These notes follow a 72-residue minibinder as it is altered against the Viral A-type inclusion protein from Dyadobacter. Every structure and every verdict on binding here is computed, inferred from modelled complexes and not measured at the bench.

The target chain, possibly one domain of the protein, reads: MKQYLAIIFLFCLLGSCSDNKEQVNELEKEVLDTHDDVMAYMDDIMTLRNRIKKELASIDSLENEGIADNNGAQQRLTLQQLDDQLDQSDAQMMQWMRAYNGDSAKNLNTQEAMRYFEVEKEKIDQLKSNTEKSVQEVKTYFEKQNEH

The starting design reads: KFKKIIEIVEKLVEKYGFKHRISFDESLMTELGLLDKSIDFIVEYLIAKYGGDKVKEFVKELSEEVKKVLKE

Predicted complex (target, then binder):
């Protein structure tokens, strides 16, 4: 009987905090779900960077053979810019993950925890938008190249 | 060795009940020398999603298994 009262008391304490923690947990889930959307681009990024590397090597080969023109020089500059954008997307994903401290933030009071996850949601939303833009720009570049 | 390391990562992810959306293409990783970077991404992703305390034993076991493969 007394040990059941201690268990009930502990559950009441958890229940008293659970409504506030549920809102915090839901916001963290939104943050992590958005991050999952960004991470789904990893295969695209790896594939596109490999293709850029191969295109740059082809341009270098033609220049070494003395077959250089303004189109090749412009293609190199554009491909380097596109690859830099993909590299920045990778670095921003790693930087966000290394700085993210969701477990510690959930130990804050509800108001402070909500503020933390609201800030992180804004960061990951921007990262998602930037990543989607960078990937789409590279895909569009290669689609136009196939049109001749 | 790359295939064995990829298999170890996926087996341990399943063992610990984790999920991730990072796929491996062994050919791309070999060509780009990105295996270490991809493992770092997976580890940091799991830490962000599940918390460092839950991932600690996964990282320890992964490091031990990878060391065995690299010594073979």
């Amino acid at each position: 009987m007394k040990q059941y009262l201690a268990i009930i008391f502990l559950f009441c304490l958890l229940g008293s905090c659970s409504d506030n923690k549920e809102q915090v947990n839901e916001l963290e889930k939104e943050v992590l779900d958005t991050h999952d959307d960004v991470m789904a681009y990893m295969d695209d990024i790896m594939t596109l960077r490999n293709r850029i590397k191969k295109e740059l090597a082809s341009i270098d080969s033609l220049e070494n053979e003395g077959i250089a023109d303004n189109n090749g020089a412009q293609q190199r500059l554009t491909l380097q810019q596109l690859d830099d954008q993909l590299d920045q997307s990778d670095a921003q994903m790693m930087q966000w993950m290394r700085a993210y401290n969701g477990d510690s933030a959930k130990n804050l009071n509800t108001q402070e925890a909500m503020r933390y996850f609201e800030v992180e949601k804004e960061k990951i939303d921007q990262l998602k938008s930037n990543t989607e833009k960078s990937v789409q720009e590279v895909k569009t570049y290669f689609e136009k190249q196939n049109e001749h | 060795k790359f295939k064995k390391i990829i298999e170890i990562v996926e087996k341990l992810v399943e063992k610990y009940g984790f999920k991730h959306r990072i796929s491996f293409d062994e050919s791309l990783m070999t060509e780009l020398g990105l295996l270490d970077k991809s493992i770092d991404f997976i580890v940091e992703y799991l830490i962000a999603k599940y918390g460092g305390d839950k991932v600690k034993e996964f990282v320890k076991e992964l490091s031990e298994e990878v060391k065995k493969v690299l010594k073979e």

The starting binder has a loop covering residues 21 to 31, a second helix that includes residues 37 to 50, and a third helix that includes residue 52. The model finds no settled place for it on the target, so no contact can yet be assigned to any of its side chains. Each round changes two or three residues of the working design, which is the best one so far.

## Round 1: I22→N/K37→L

The short version for I22→N/K37→L: likely worse binding. The working design remains the starting one. In the loop, I22→N replaces a greasy side chain with a polar one; in helix 2, K37→L replaces a positive charge with a greasy side chain. Neither version docks in a settled way, so the contacts cannot say which substitution matters.

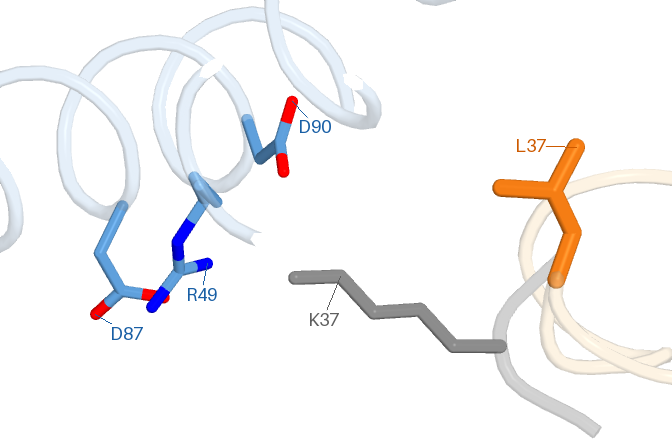
Close-up of K37→L, with the old side chain in gray, the new one in orange and target residues R49, D87 and D90 in blue. Each close-up shows one of several predicted models, with close polar atoms joined by dashes; the discussion ignores those that don't recur across predictions.

## Round 2: S23→M/E44→Y

It is S23→M/E44→Y that is being evaluated, and the resulting binder is predicted to be looser on the target than the working design, which stays unchanged. S23→M puts a long, greasy side chain where the loop had a small polar one. E44→Y, in helix 2, trades a negative charge for an aromatic ring. With no reliable contacts before or after, the cause stays open.

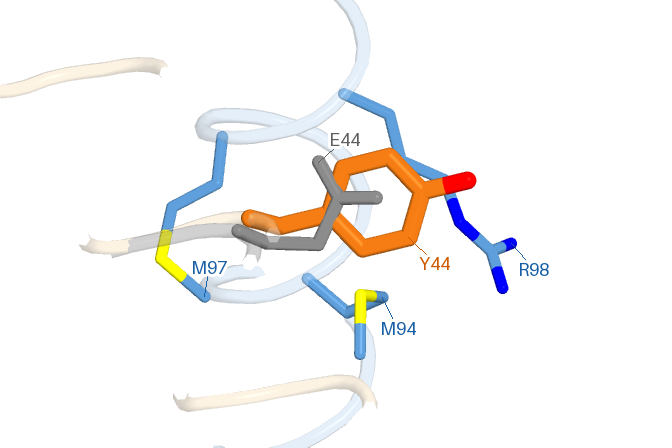
Close-up of E44→Y beside target residues M94, M97 and R98.

## Round 3: L28→F/E44→R/Y45→D

Predicted binding to the target under L28→F/E44→R/Y45→D is impaired, and the substitutions are dropped. L28→F enlarges a greasy loop residue. In helix 2, E44→R reverses a charge, and Y45→D swaps an aromatic ring for a small acid. Three changes at once, and still no settled interface, leave nothing to apportion between them.

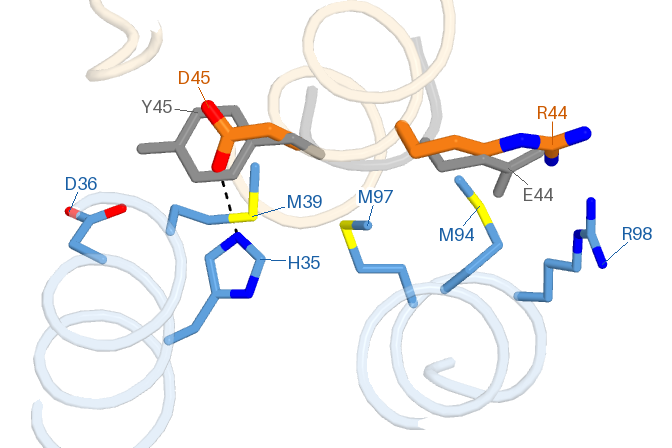
Close-up of E44→R and Y45→D, with target residues H35, D36, M39, M94, M97 and R98.

## Round 4: L28→F/E31→V/Y50→F

The L28→F/E31→V/Y50→F variant is predicted to be a weaker binder than the working design, which is kept. L28→F again adds bulk in the loop, E31→V removes a negative charge there, and Y50→F strips a hydroxyl from a helix 2 ring. The model gives none of these residues a dependable partner on the target, so the result has no explanation in the contacts.

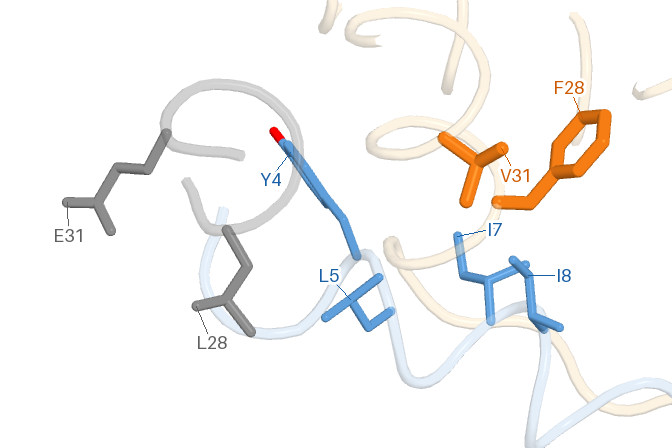
Close-up of L28→F and E31→V, with the old binder laid onto the new pose and target residues Y4, L5, I7 and I8 drawn.

## Round 5: E31→L/A48→R

E31→L/A48→R and its consequence for complex formation with the target: a predicted loss. The working design does not move. The loop residue E31 gives up its charge for a greasy side chain, while A48, in helix 2, goes from very small to long and positively charged. Neither form of the binder has a settled position, so these are descriptions of the chemistry, not causes.

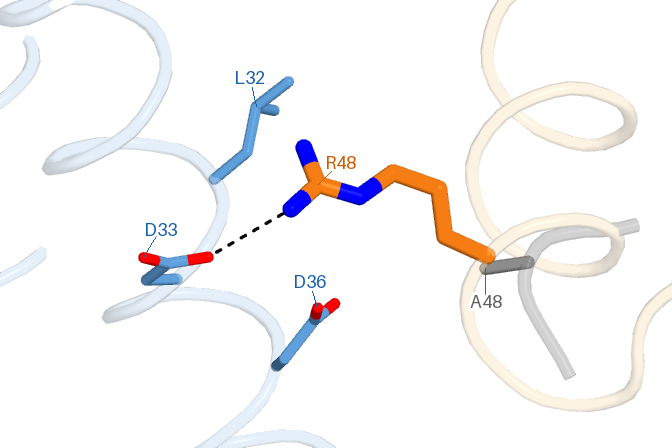
Close-up of A48→R, with the old binder laid onto the new pose and target residues L32, D33 and D36 drawn.

## Round 6: S38→N/G52→D

The short version for S38→N/G52→D: likely worse binding, so neither is carried forward. S38→N, in helix 2, exchanges one polar side chain for a larger one. G52→D, in helix 3, adds a negatively charged side chain where there was none. No contact with the target can be assigned to either residue, before or after.

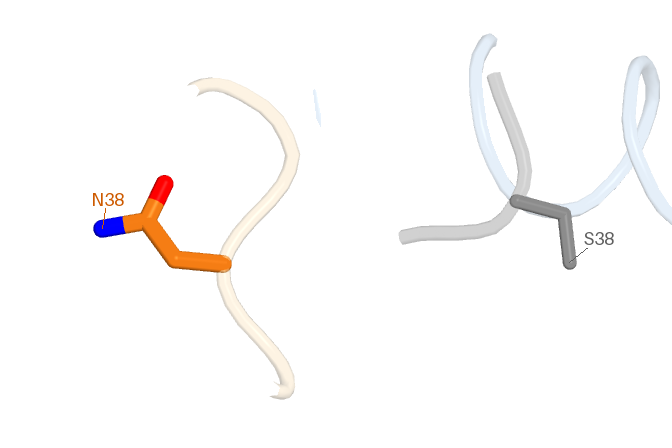
Close-up of S38→N, with the old binder laid onto the new pose and no target residue near enough to draw.

## Round 7: E31→D/A48→G

It is E31→D/A48→G that is being evaluated, and the resulting binder is expected to be looser on the target than the working design, which is retained. E31→D keeps the loop's negative charge on a shorter side chain. A48→G removes the little side chain that helix 2 had here. Glycine also tends to loosen helices, which may contribute, though the unsettled models cannot confirm it.

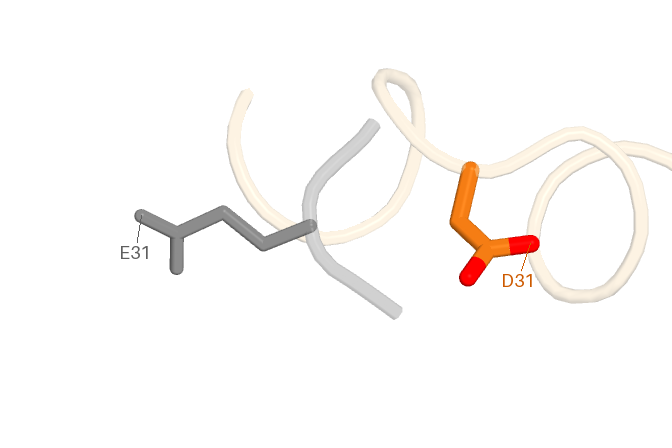
Close-up of E31→D, with the old binder laid onto the new pose and no target residue near enough to draw.

## Round 8: R21→H/E31→W/D40→Y

Modelled binding to the target under R21→H/E31→W/D40→Y is impaired, and the working design is still the original. In the loop, R21→H exchanges a long basic side chain for a ring, and E31→W replaces an acid with a large aromatic. In helix 2, D40→Y also gives up an acid for a ring. No steady contacts emerge to link these changes to the loss.

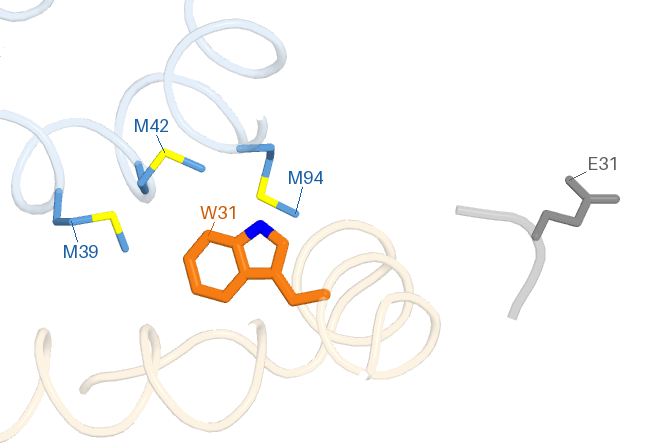
Close-up of E31→W, with the old binder laid onto the new pose and target residues M39, M42 and M94 drawn.

## Round 9: D40→E/A48→V

The D40→E/A48→V variant is predicted to be a much stronger binder than the working design, and it becomes the new one. Both residues are in helix 2, and now the binder has a defined interface. E40 lies against target M94 and forms a salt bridge with target R98. V48 nestles among target H35, W96, M97 and Y100. Valine's extra greasy surface plausibly suits that largely aromatic and greasy patch better than alanine's, but the pair was tested together, so the credit is shared.

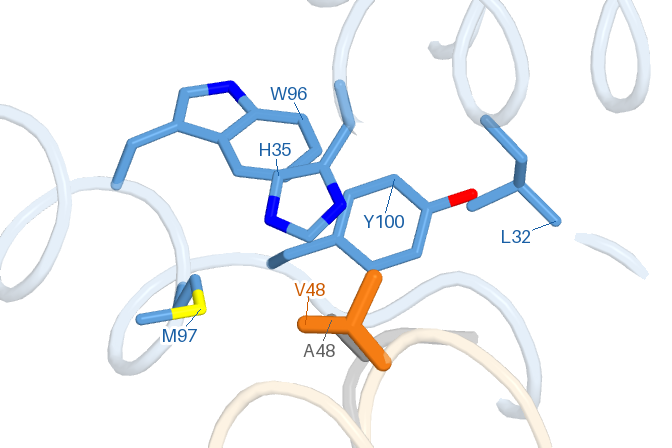
Close-up of A48→V, with target residues L32, H35, W96, M97 and Y100.

## Round 10: E44→Q/Y45→V

E44→Q/Y45→V and its consequence for complex formation with the target: a predicted loss. The round 9 design stays in place. In helix 2, E44 touches target M94, M97 and R98 and pairs its charge with R98; Q44 keeps the touching but not the salt bridge. Y45 rests on target H35 and M39 and hydrogen-bonds to target D36; V45 keeps the first two and adds M97, but loses the hydrogen bond. Binder F41 also loses its contact with target D90. The lost polar pairings probably outweigh the extra greasy contact.

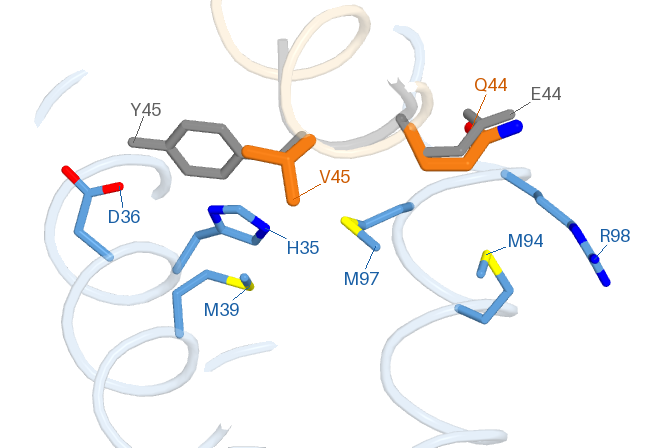
Close-up of E44→Q and Y45→V, with target residues H35, D36, M39, M94, M97 and R98.

## Round 11: R21→P/L34→V

The short version for R21→P/L34→V: likely better binding, and both substitutions join the working design. In the loop, R21 makes only slight contact with target D36, A40 and D43, whereas P21 sits firmly against target M39. In helix 2, L34 and V34 alike only graze target M46. Binder L32 loses its contact with target K53. The new greasy contact at M39 may be what helps, although L34→V was not tested separately.

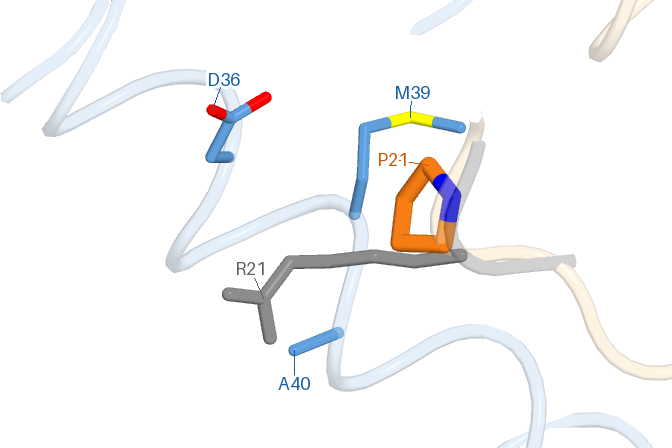
Close-up of R21→P, with target residues D36, M39 and A40.

## Round 12: L28→V/K37→H/F41→M

It is L28→V/K37→H/F41→M that is being evaluated, and the resulting binder is predicted to be tighter on the target than the working design, which it replaces. In the loop, V28 keeps L28's contacts with target M46 and N50. In helix 2, K37 has salt bridges with target D87 and D90 but lies close to the like-charged R49; H37 instead hydrogen-bonds to D90 and touches D90 and M94. M41 keeps F41's contacts with target M39, M42 and M94 but gives up D90, M93 and M97. Binder E40 regains contact with M94. Less repulsion near R49 could account for part of the gain, but the three changes are not separated.

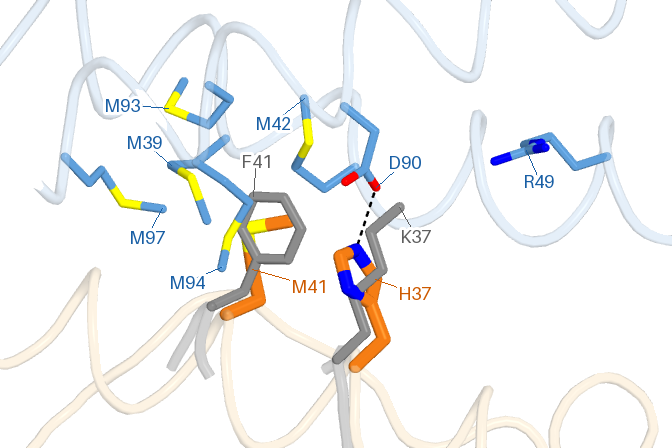
Close-up of K37→H and F41→M, with target residues M39, M42, R49, D90, M93, M94 and M97.

## Round 13: S23→G/M29→Q/E44→Y

Predicted binding to the target under S23→G/M29→Q/E44→Y is severely impaired, so the round 12 design carries on. Before the change, loop residue S23 hydrogen-bonds to target D43 through both its backbone and its side chain, and M29 grazes target M46. In helix 2, E44 touches target M97 and R98 and forms a salt bridge with R98. The variant no longer docks in a settled way, and all of these contacts go. Glycine and tyrosine cannot replace the lost side-chain hydrogen bond and charge pairing in kind, a likely but unseparated part of the loss.

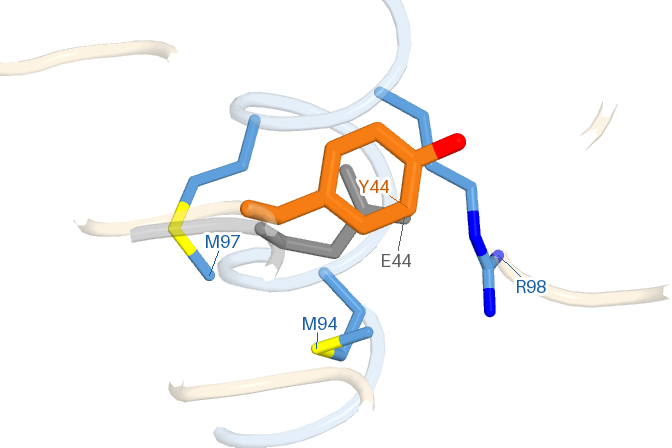
Close-up of E44→Y, with target residues M94, M97 and R98.

## Round 14: S23→R/V28→F

The S23→R/V28→F variant is predicted to be a far weaker binder than the working design, which remains as it was. Both changes are in the loop. R23 merely brushes target D43, where S23 made its hydrogen bonds. F28 still meets target M46 but loses N50. Binder Y45 gains contact with target D36, evidently without rescuing the design. Arginine's opposite charge to D43 does not make up for the lost hydrogen bonds in this model; the larger ring at 28 may also fit less well.

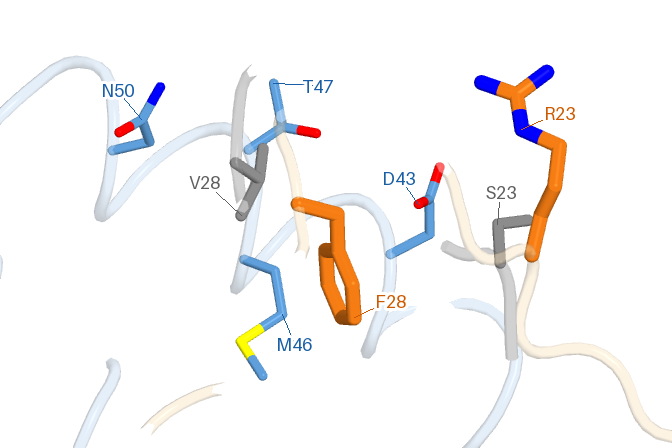
Close-up of S23→R and V28→F, with target residues D43, M46, T47 and N50.

## Round 15: S27→G/E40→M

S27→G/E40→M and its consequence for complex formation with the target: no predicted difference to speak of. The working design is left unchanged. In the loop, S27 and G27 both touch target N50 only lightly. In helix 2, E40 has its salt bridge with target R98 and its contact with M94, while M40 has just faint contact with both. The contacts alone would suggest a loss, so they do not explain the tie.

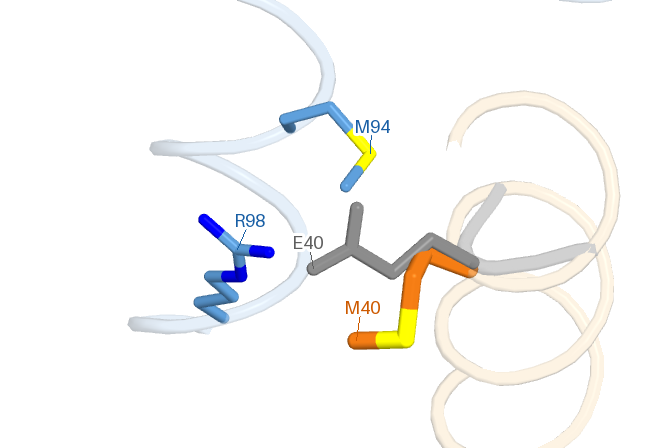
Close-up of E40→M, with target residues M94 and R98.

## Round 16: I22→Q/S27→A

The short version for I22→Q/S27→A: likely much worse binding, and the working design is kept. Loop residue I22 rests against target M39, and S27 lightly touches target N50. With both replaced, the binder has no settled placement. Putting polar glutamine where a greasy side chain met methionine is a plausible cause, though S27→A came with it.

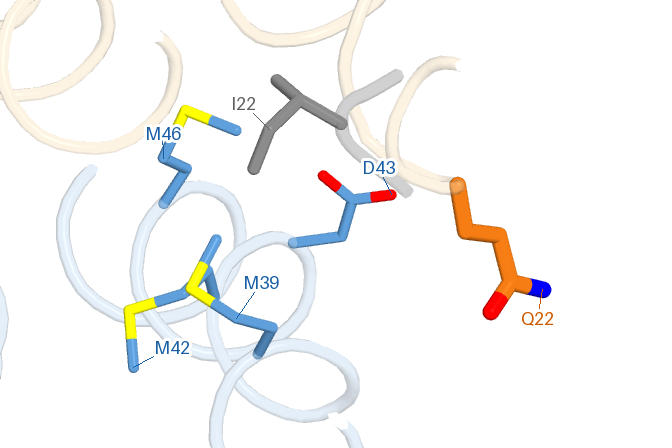
Close-up of I22→Q, with the variant laid onto the earlier design's pose and target residues M39, M42, D43 and M46 drawn.

## Round 17: E31→Q/K49→A

It is E31→Q/K49→A that is being evaluated, and the resulting binder is predicted to be looser on the target than the working design. In the loop, E31 forms a salt bridge with target K53, which Q31 only grazes. In helix 2, K49 forms one with target D36, and A49 has no steady contact. Binder Y45 gains contact with D36. Losing two charge pairings probably costs more than that contact returns. The round 12 design therefore stands.

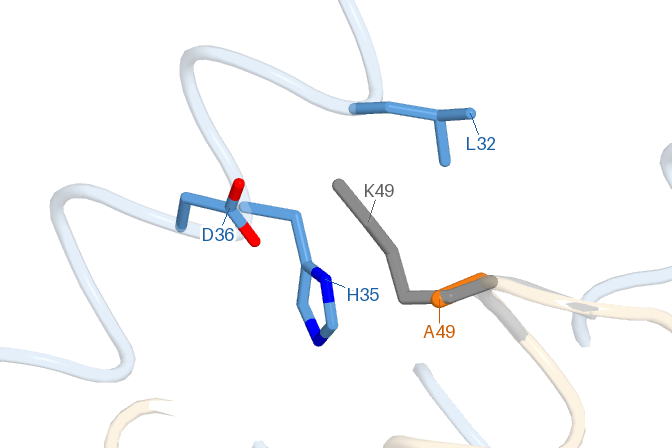
Close-up of K49→A, with target residues L32, H35 and D36.

## The final design

The round 12 design is the overall best, and its predicted binding is far better than the starting design's. It carries R21→P, L28→V, L34→V, K37→H, D40→E, F41→M and A48→V.

The final design reads: KFKKIIEIVEKLVEKYGFKHPISFDESVMTELGVLDHSIEMIVEYLIVKYGGDKVKEFVKELSEEVKKVLKE

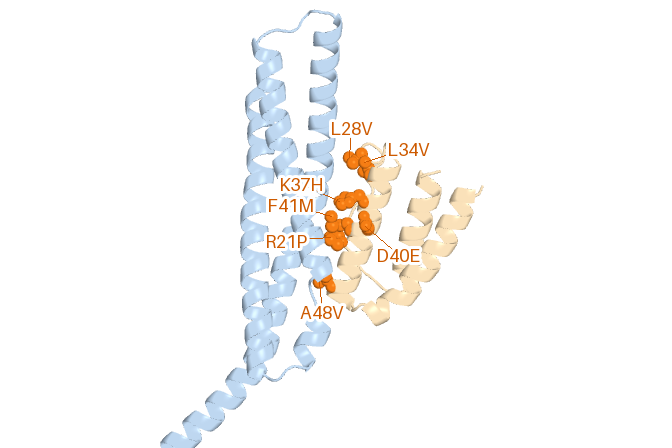
The whole final complex, with the target in pale blue, the binder in pale orange and the side chains that differ from the start as orange spheres.

## What this target wants from a binder

The predictions favor a binder that meets a methionine-rich helical surface with greasy side chains and answers the charges around it. In the binder's loop, position 22 favors a greasy residue against target M39; asparagine and glutamine both appear in losing rounds. Position 23 favors serine, which hydrogen-bonds to target D43; methionine, glycine and arginine all accompany losses. Position 28 favors a modest greasy residue near target M46 and N50, and phenylalanine loses in all three of its rounds. Position 31 favors glutamate, which pairs with target K53. Five replacements there lose, even the like-charged aspartate, though always alongside other changes.

In helix 2, position 48 favors valine among target H35, W96, M97 and Y100; arginine and glycine fare poorly. Position 44 favors glutamate facing target R98, and position 45 favors tyrosine, which combines ring contacts at H35 and M39 with a hydrogen bond to D36. Position 49 favors lysine, opposite D36. Histidine at 37 and methionine at 41 belong to a winning set, but their separate shares are unknown. Position 40 is more tolerant: glutamate arrives with the largest gain, yet methionine does about as well.

What to avoid, on these predictions, is bulk at 28, polar replacements at 22, and the loss of charge at 31, 44 or 49. Most of these substitutions were tested in company, so each lesson is a lead for single-change tests, not a settled rule.